The target is a YbaK/EbsC family protein from the Terrabacteria group.

Target sequence: MYKTVIALLTEQGVPFTIHEHEVARTVADAEARLPFPKDHFLKTVAFKFKHGGWILAAVRGQDRVDYRKLAKAFGVKRSDIVQLSPKEVTEALGVEIGSVSPIPTNDNTHVIFDSNVSSSATVYCGVGRPDRTLEICLANLVQVTHGRILPLVRNPTSSAEL

Starting binder sequence: MSRRRRRPRWRVIRYDRPRDDGRAAARRPGVKRSITYAYDEADAEAIERRLRRDPRYRDSDPVFRLEPA

All structures and binding effects below are model predictions, and experiments might show something different.

The starting binder is the first template, meaning the best design so far. What happens when it receives R3→W/R6→N/S34→Y/I35→L?

Result: The mutant is predicted to destabilize the complex severely, and no reliable binding arrangement emerges. In the template, binder S34 rests against target H19, while its neighbor on the second strand, I35, shares a backbone hydrogen bond with target I18. Tyrosine may crowd this pairing, though no mutation can be blamed alone.

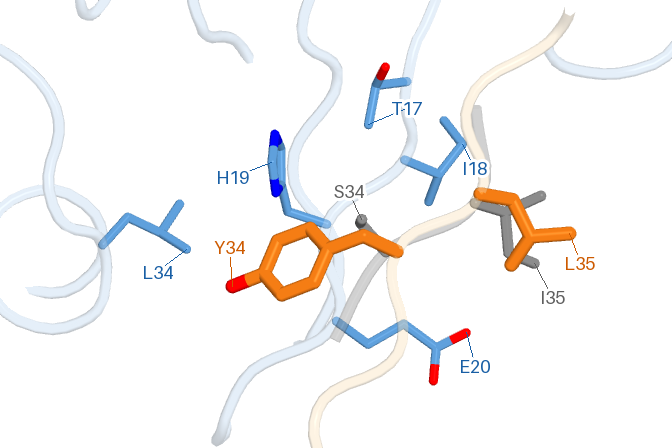
Binder mutations I35→L/S34→Y are laid onto the template's pose near target T17, I18, H19 and E20, with old side chains gray, new ones orange and target residues blue. Dashes in these pictures mark polar contacts in a single prediction; the text counts only contacts that most of the models share.

How does the binder respond to R14→Y/Y37→L/R56→E?

Result: A large destabilization is predicted, with no trustworthy placement of the binder. Template Y37 lies against target T10 and F16, and loop residue R56 leans on target F36 while hydrogen bonding to target Y124. Losing the ring or reversing the charge could disturb these contacts.

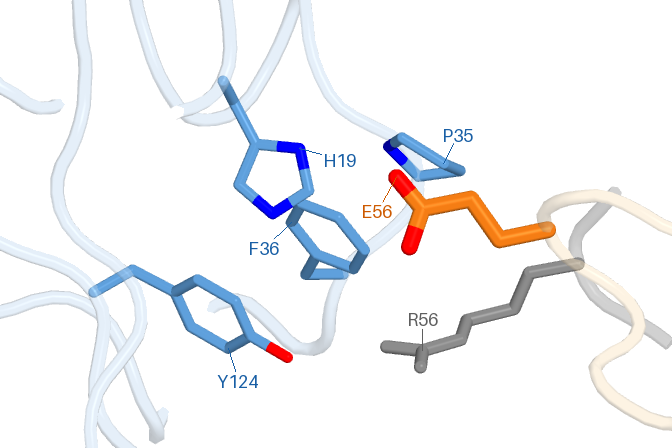
R56→E is laid onto the template's pose beside target H19, P35, F36 and Y124.

What is the effect of R3→A/R7→N/K32→Q?

Result: These mutations are predicted to destabilize the complex. Binder K32, on the second strand, forms a salt bridge with target E20, whereas neutral glutamine offers a hydrogen bond, plausibly a weaker link. In the binder's N-terminal loop, P8 also loses contact with target T10.

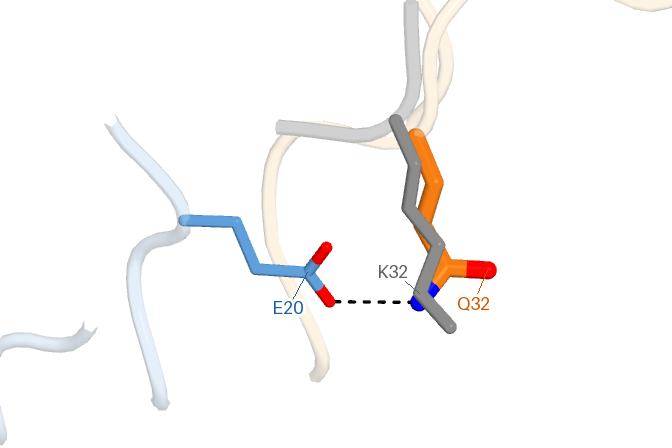
K32→Q is shown with target E20.

And what of R3→E/R14→L/K32→Y/R33→I?

Result: The complex is predicted to be greatly destabilized, and the binder's position is uncertain. Tyrosine cannot reproduce the salt bridge from binder K32 to target E20. Binder R33 holds that glutamate through its backbone, which isoleucine could do in principle, so the cause remains unclear.

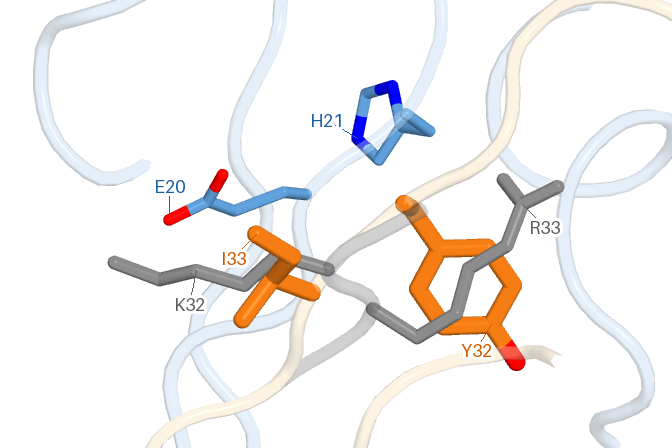
K32→Y/R33→I is overlaid on the template's pose near target E20 and H21.

What follows from R3→E/R33→K/Y37→K/R56→E?

Result: This set is predicted to destabilize the complex sharply, leaving no dependable model of it. Lysine keeps the charge at binder position 33, but at 37 it replaces the ring next to target F16 with a flexible, charged chain. Reversing the charge of binder R56 may add to the damage.

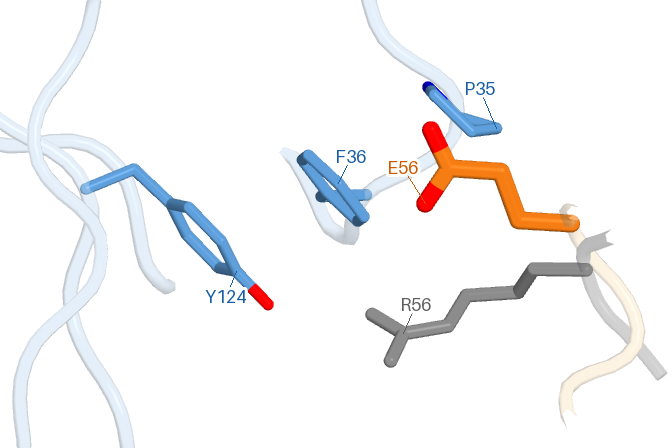
R56→E is placed on the template's pose with target P35, F36 and Y124.

How does R6→H/R33→K/S34→W/Y37→W fare?

Result: Strong destabilization is predicted, without a credible binding mode. Both tryptophans fall on the binder strand that pairs with the target. The jump from a small serine beside target H19 to the largest side chain is a plausible source of crowding.

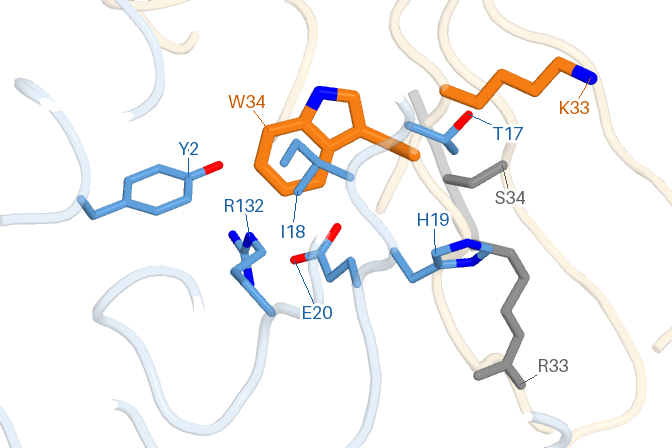
S34→W/R33→K is shown near target T17, I18, H19 and E20.

What does R6→K/I35→A/Y37→F do?

Result: The predicted stability of the complex is about unchanged, so the template stays. Binder A35 retains the backbone hydrogen bond to target I18. Binder F37 no longer rests on target T10, but keeps both its packing and its backbone bond with target F16. Neither the isoleucine side chain nor the tyrosine hydroxyl seems essential here.

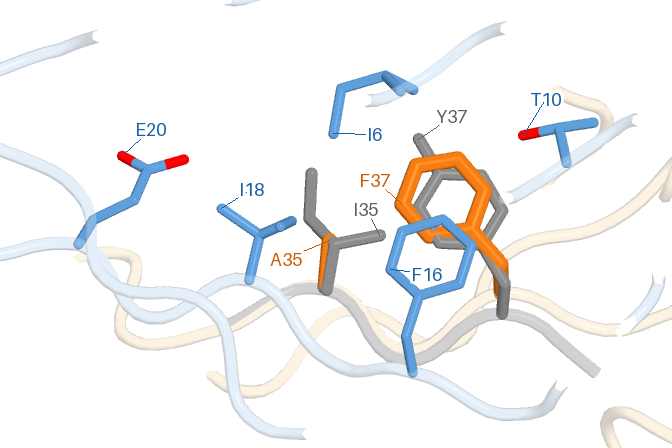
Y37→F/I35→A is shown with target I6, T10, F16, I18 and E20.

What is the outcome of R6→I/I35→K/Y57→F?

Result: The mutant is predicted to destabilize the complex. Binder K35 preserves the backbone bond to target I18, and loop residue F57 still meets target F36. However, the salt bridge between binder K32 and target E20 disappears, perhaps because the added lysine alters the charge environment nearby.

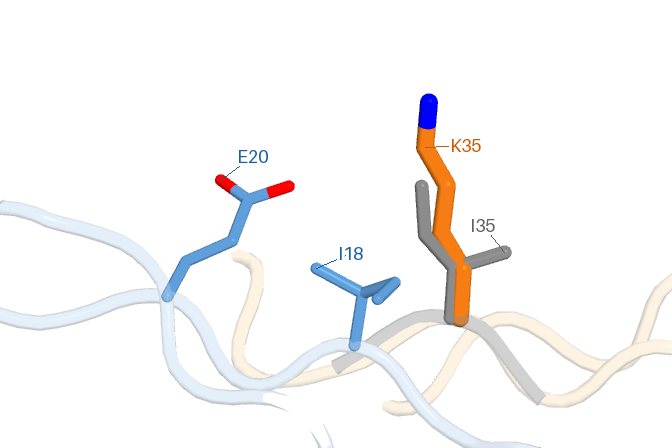
I35→K is shown with target I18 and E20.

How does the complex respond to A26→L/K32→F/S60→Y?

Result: These mutations are predicted to stabilize the complex, and the mutant becomes the template. Binder F32 leaves target E20 for the nonpolar loop residues L34 and P35. On the binder's third strand, Y60 also reaches target P35, where serine had no lasting contact. Binder R33 takes over the salt bridge to target E20, and binder S34 gains a hydrogen bond to target H19.

Covering a hydrophobic patch with rings while retaining the charge pair probably explains the gain, though the credit cannot be divided. Binder L26 stays clear of the target.

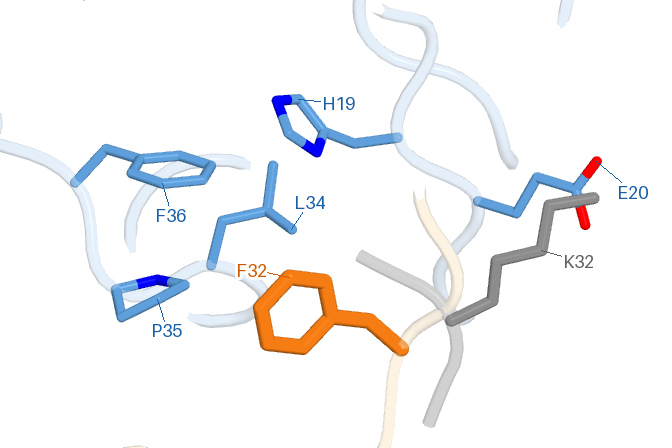
K32→F is shown near target E20, L34, P35 and F36, with the old binder laid onto the new pose.

On this template, what does R4→Y/R28→V/Y57→H do?

Result: A major destabilization is predicted, and the binder cannot be placed with confidence. Neither loop arginine has a persistent target contact, whereas binder Y57 sits against target F36. The smaller, more polar histidine may be a poor partner for that ring.

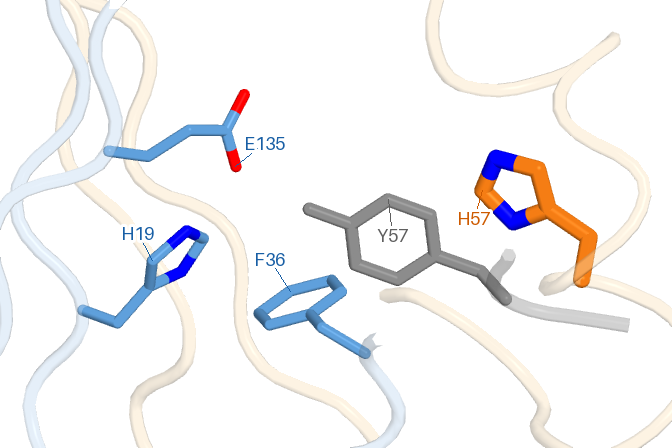
Y57→H is laid onto the template's pose near target H19, F36 and E135.

What comes of R5→T/R6→Y/R33→M?

Result: The complex is predicted to be about as stable as before, and the template is retained. Binder M33 gives up the salt bridge to target E20 but keeps the backbone bond and the packing, while binder Y6 settles against target G13. Either the charge at 33 matters little or the new contact offsets its loss.

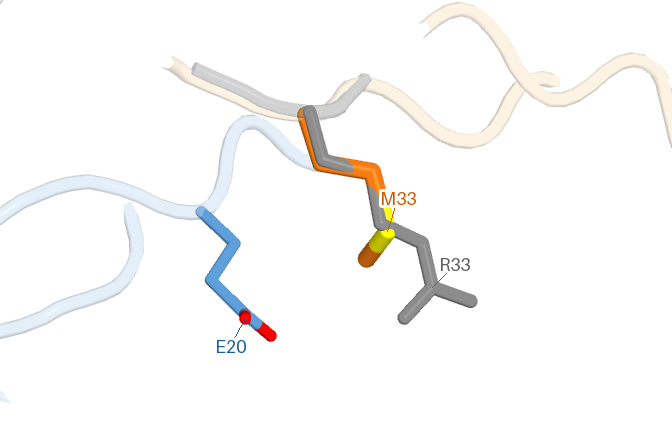
R33→M is shown beside target E20.

What is predicted for R4→P/R5→G/Y15→D/Y39→F?

Result: The mutant is predicted to stabilize the complex and takes over as template. In the loop after the binder's second strand, F39 rests on target G13, where tyrosine made no stable contact. Glycine exposes backbone that a ring can lie against, which may help. Binder P4 and G5 only graze target E11, and D15 makes no lasting contact.

Binder I35 now touches target E20, while binder R33 loses its salt bridge and S34 its packing against target H19. With gains and losses mixed, the contacts only partly explain the result.

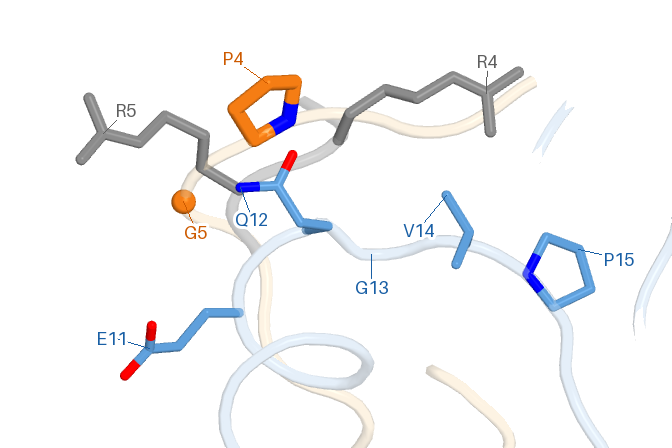
R5→G/R4→P is shown near target E11, Q12, G13, V14 and P15.

What happens when this template receives F32→Y/I35→F/Y57→N/Y60→L?

Result: The complex is predicted to be strongly destabilized. Binder Y32 trades target L34 and P35 for E20 and E22, while binder N57 and L60 let go of target F36 and P35, respectively. Binder R56 also loses target F36 and Y124. Binder R28 and V31 move onto the hydrophobic patch, but apparently cannot replace the rings.

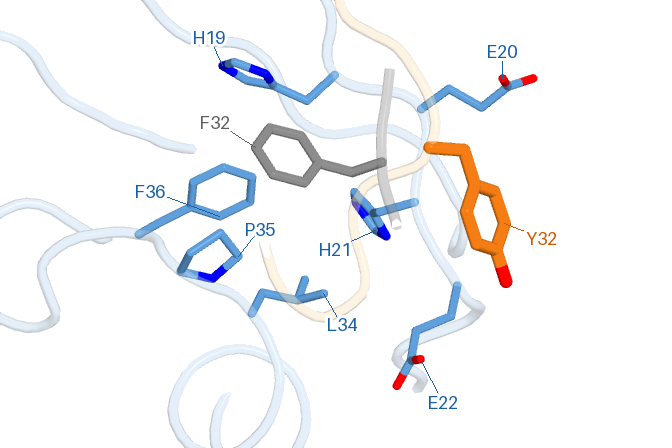
F32→Y is shown with target E20, H21, E22, L34, P35 and F36.

How does R7→Q/R33→A/I35→E/R56→T turn out?

Result: It is predicted to destabilize the complex greatly. In the template, binder R56 engages target F36 and Y124 and forms a salt bridge with target E135. The short, neutral threonine does none of this. Binder A33 and E35 keep their backbone bonds but stop packing against target E20, and binder F32 leaves target L34 and P35. A new salt bridge from binder R17 to target E20 seems insufficient compensation.

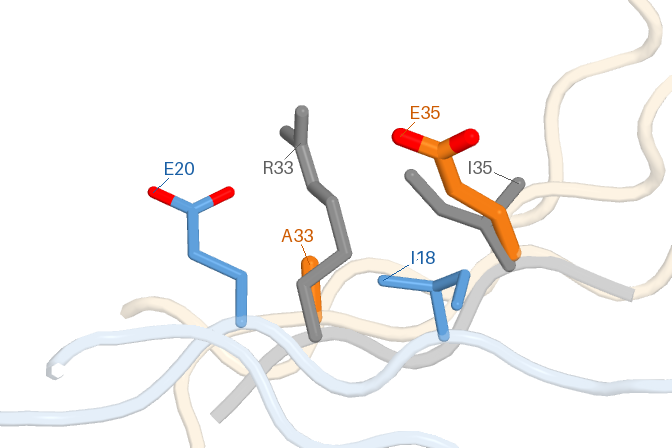
I35→E/R33→A is shown with target I18 and E20.

What is the effect of S2→Y/P29→N/I35→W/Y37→H?

Result: The mutations are predicted to destabilize the complex. Binder W35 reaches target I6, F16 and I18, binder Y2 covers target G13 to P15, and binder H37 still meets target T10 and F16. However, loop residue P29 exchanges its packing against target A32, R33 and L34 for an asparagine hydrogen bond to the A32 backbone. Binder T36 loses its bond to target T17, and binder F39 leaves target G13. These losses may outweigh the added contacts.

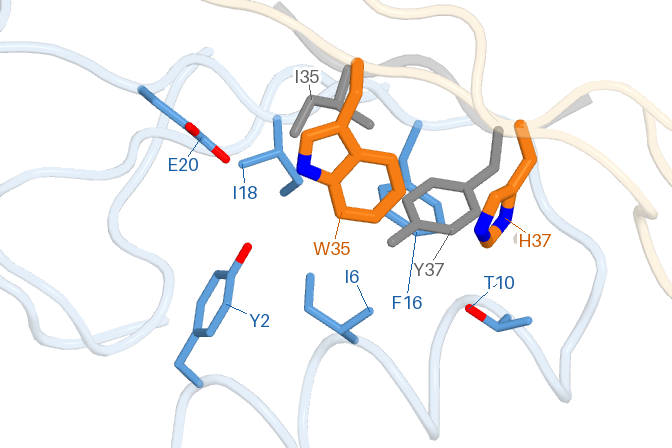
I35→W/Y37→H is shown with target I6, T10, F16, I18 and E20.

What results from S2→R/P8→W/R33→S/S34→D?

Result: A large destabilization is predicted. The binder shifts, although S33 and D34 still hydrogen bond to target E20 and H19, respectively. Binder W8 lacks the proline's contact with target T10, and binder F32 moves from target L34 and P35 to E20 and E22. Keeping these polar links appears not to be enough when nonpolar packing is lost.

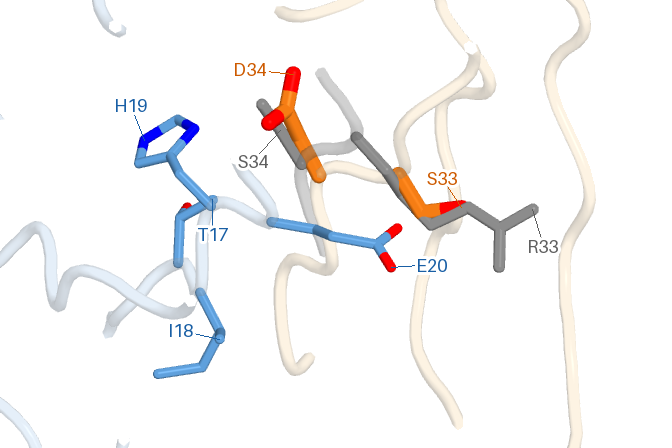
R33→S/S34→D is shown with target T17, I18, H19 and E20.

How does the binder fare with P8→N/F32→L/Y60→W?

Result: This mutant is predicted to destabilize the complex severely. The binder moves, and none of the new side chains keeps a lasting contact, whereas the originals covered target T10, H21, L34 and P35. Binder Y37 also leaves target T10. Leucine and tryptophan are both hydrophobic, which suggests that shape matters too at positions 32 and 60.

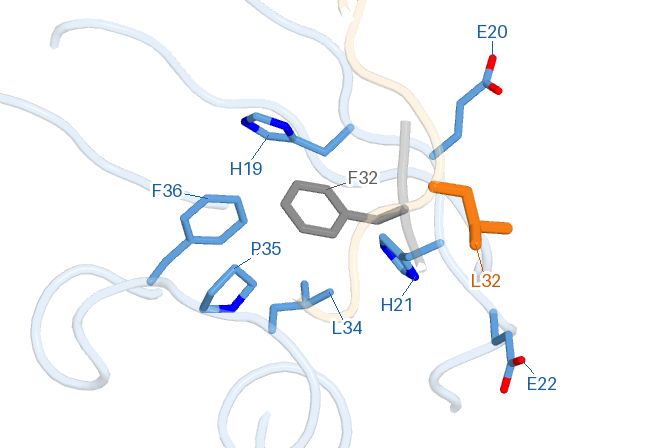
F32→L is shown near target H21, L34, P35 and F36.

What does M1→Q/R33→H/F39→Y/Y57→W do to the complex?

Result: It is predicted to destabilize it strongly. Binder H33 keeps its contacts with target E20, Y39 adds a hydrogen bond to the target G13 backbone, and W57 spreads over target H19, P35 and F36. Yet binder F32 loses target L34 and P35 as binder V31 moves in, and binder P29 loses target R33. The larger ring at 57 may be displacing a better arrangement.

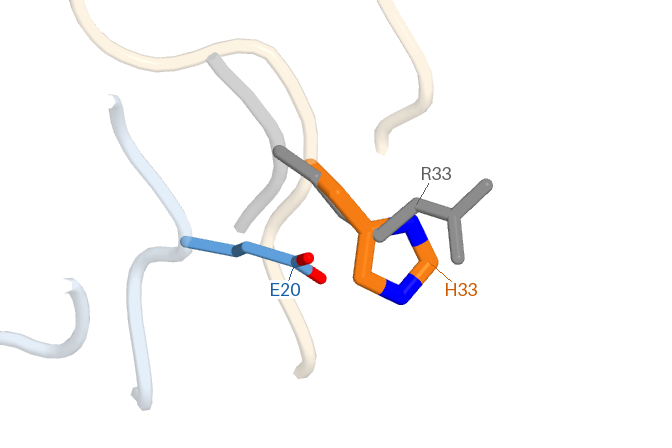
R33→H is shown beside target E20.

What follows from R6→H/I35→L/R56→E?

Result: Severe destabilization is predicted, with no reliable bound structure. Glutamate at binder position 56 would replace the salt bridge to target E135 with like charges, making repulsion a likely contributor. I35→L, on the strand that pairs with target I18, cannot be excluded, since the other mutant carrying it also fares badly.

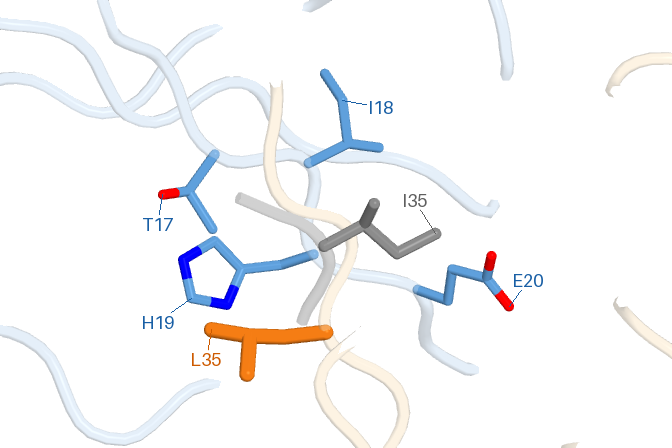
I35→L is laid onto the template's pose near target T17, I18, H19 and E20.

The best design overall carries A26→L/K32→F/S60→Y together with R4→P/R5→G/Y15→D/Y39→F. It is predicted to stabilize the complex greatly relative to the starting binder, and its interface is modelled with confidence.

Final binder sequence: MSRPGRRPRWRVIRDDRPRDDGRAALRRPGVFRSITYAFDEADAEAIERRLRRDPRYRDYDPVFRLEPA

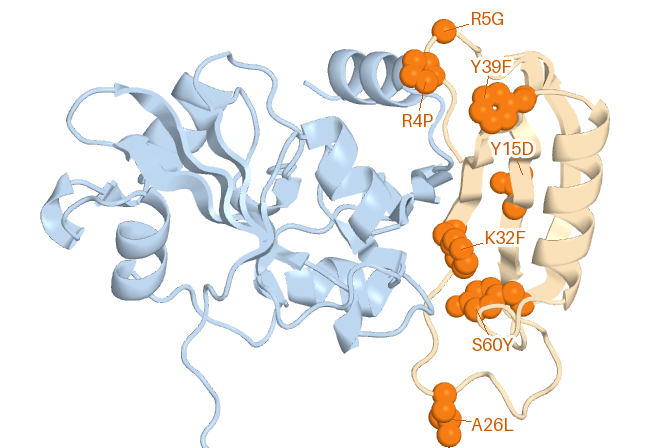
The whole final complex is shown with the target pale blue, the binder pale orange and the side chains that differ from the start as orange spheres.

The predictions favor a binder strand running along target F16 to E20, with backbone bonds from binder positions 33 and 35. They favor a long side chain at 33 (arginine or methionine), serine at 34 for target H19, threonine at 36 for target T17, and tyrosine or phenylalanine at 37 against target F16. Position 35 suits isoleucine and tolerates alanine on the starting template.

Beside this strand, they favor covering the target's L34, P35 and F36 patch with binder P29, F32, Y57 and Y60, while binder R56 links target F36, Y124 and E135. At the other end, binder P8 and F39 rest on target T10 and G13.

The changes to avoid, all judged from combined mutations, are an acidic or short residue at 56, bulk at 34, charge at 35, a nonaromatic residue at 37, and different rings or smaller residues at 32, 57 and 60. Above all, the predictions disfavor adding contacts elsewhere at the cost of pulling binder F32 off target L34 and P35.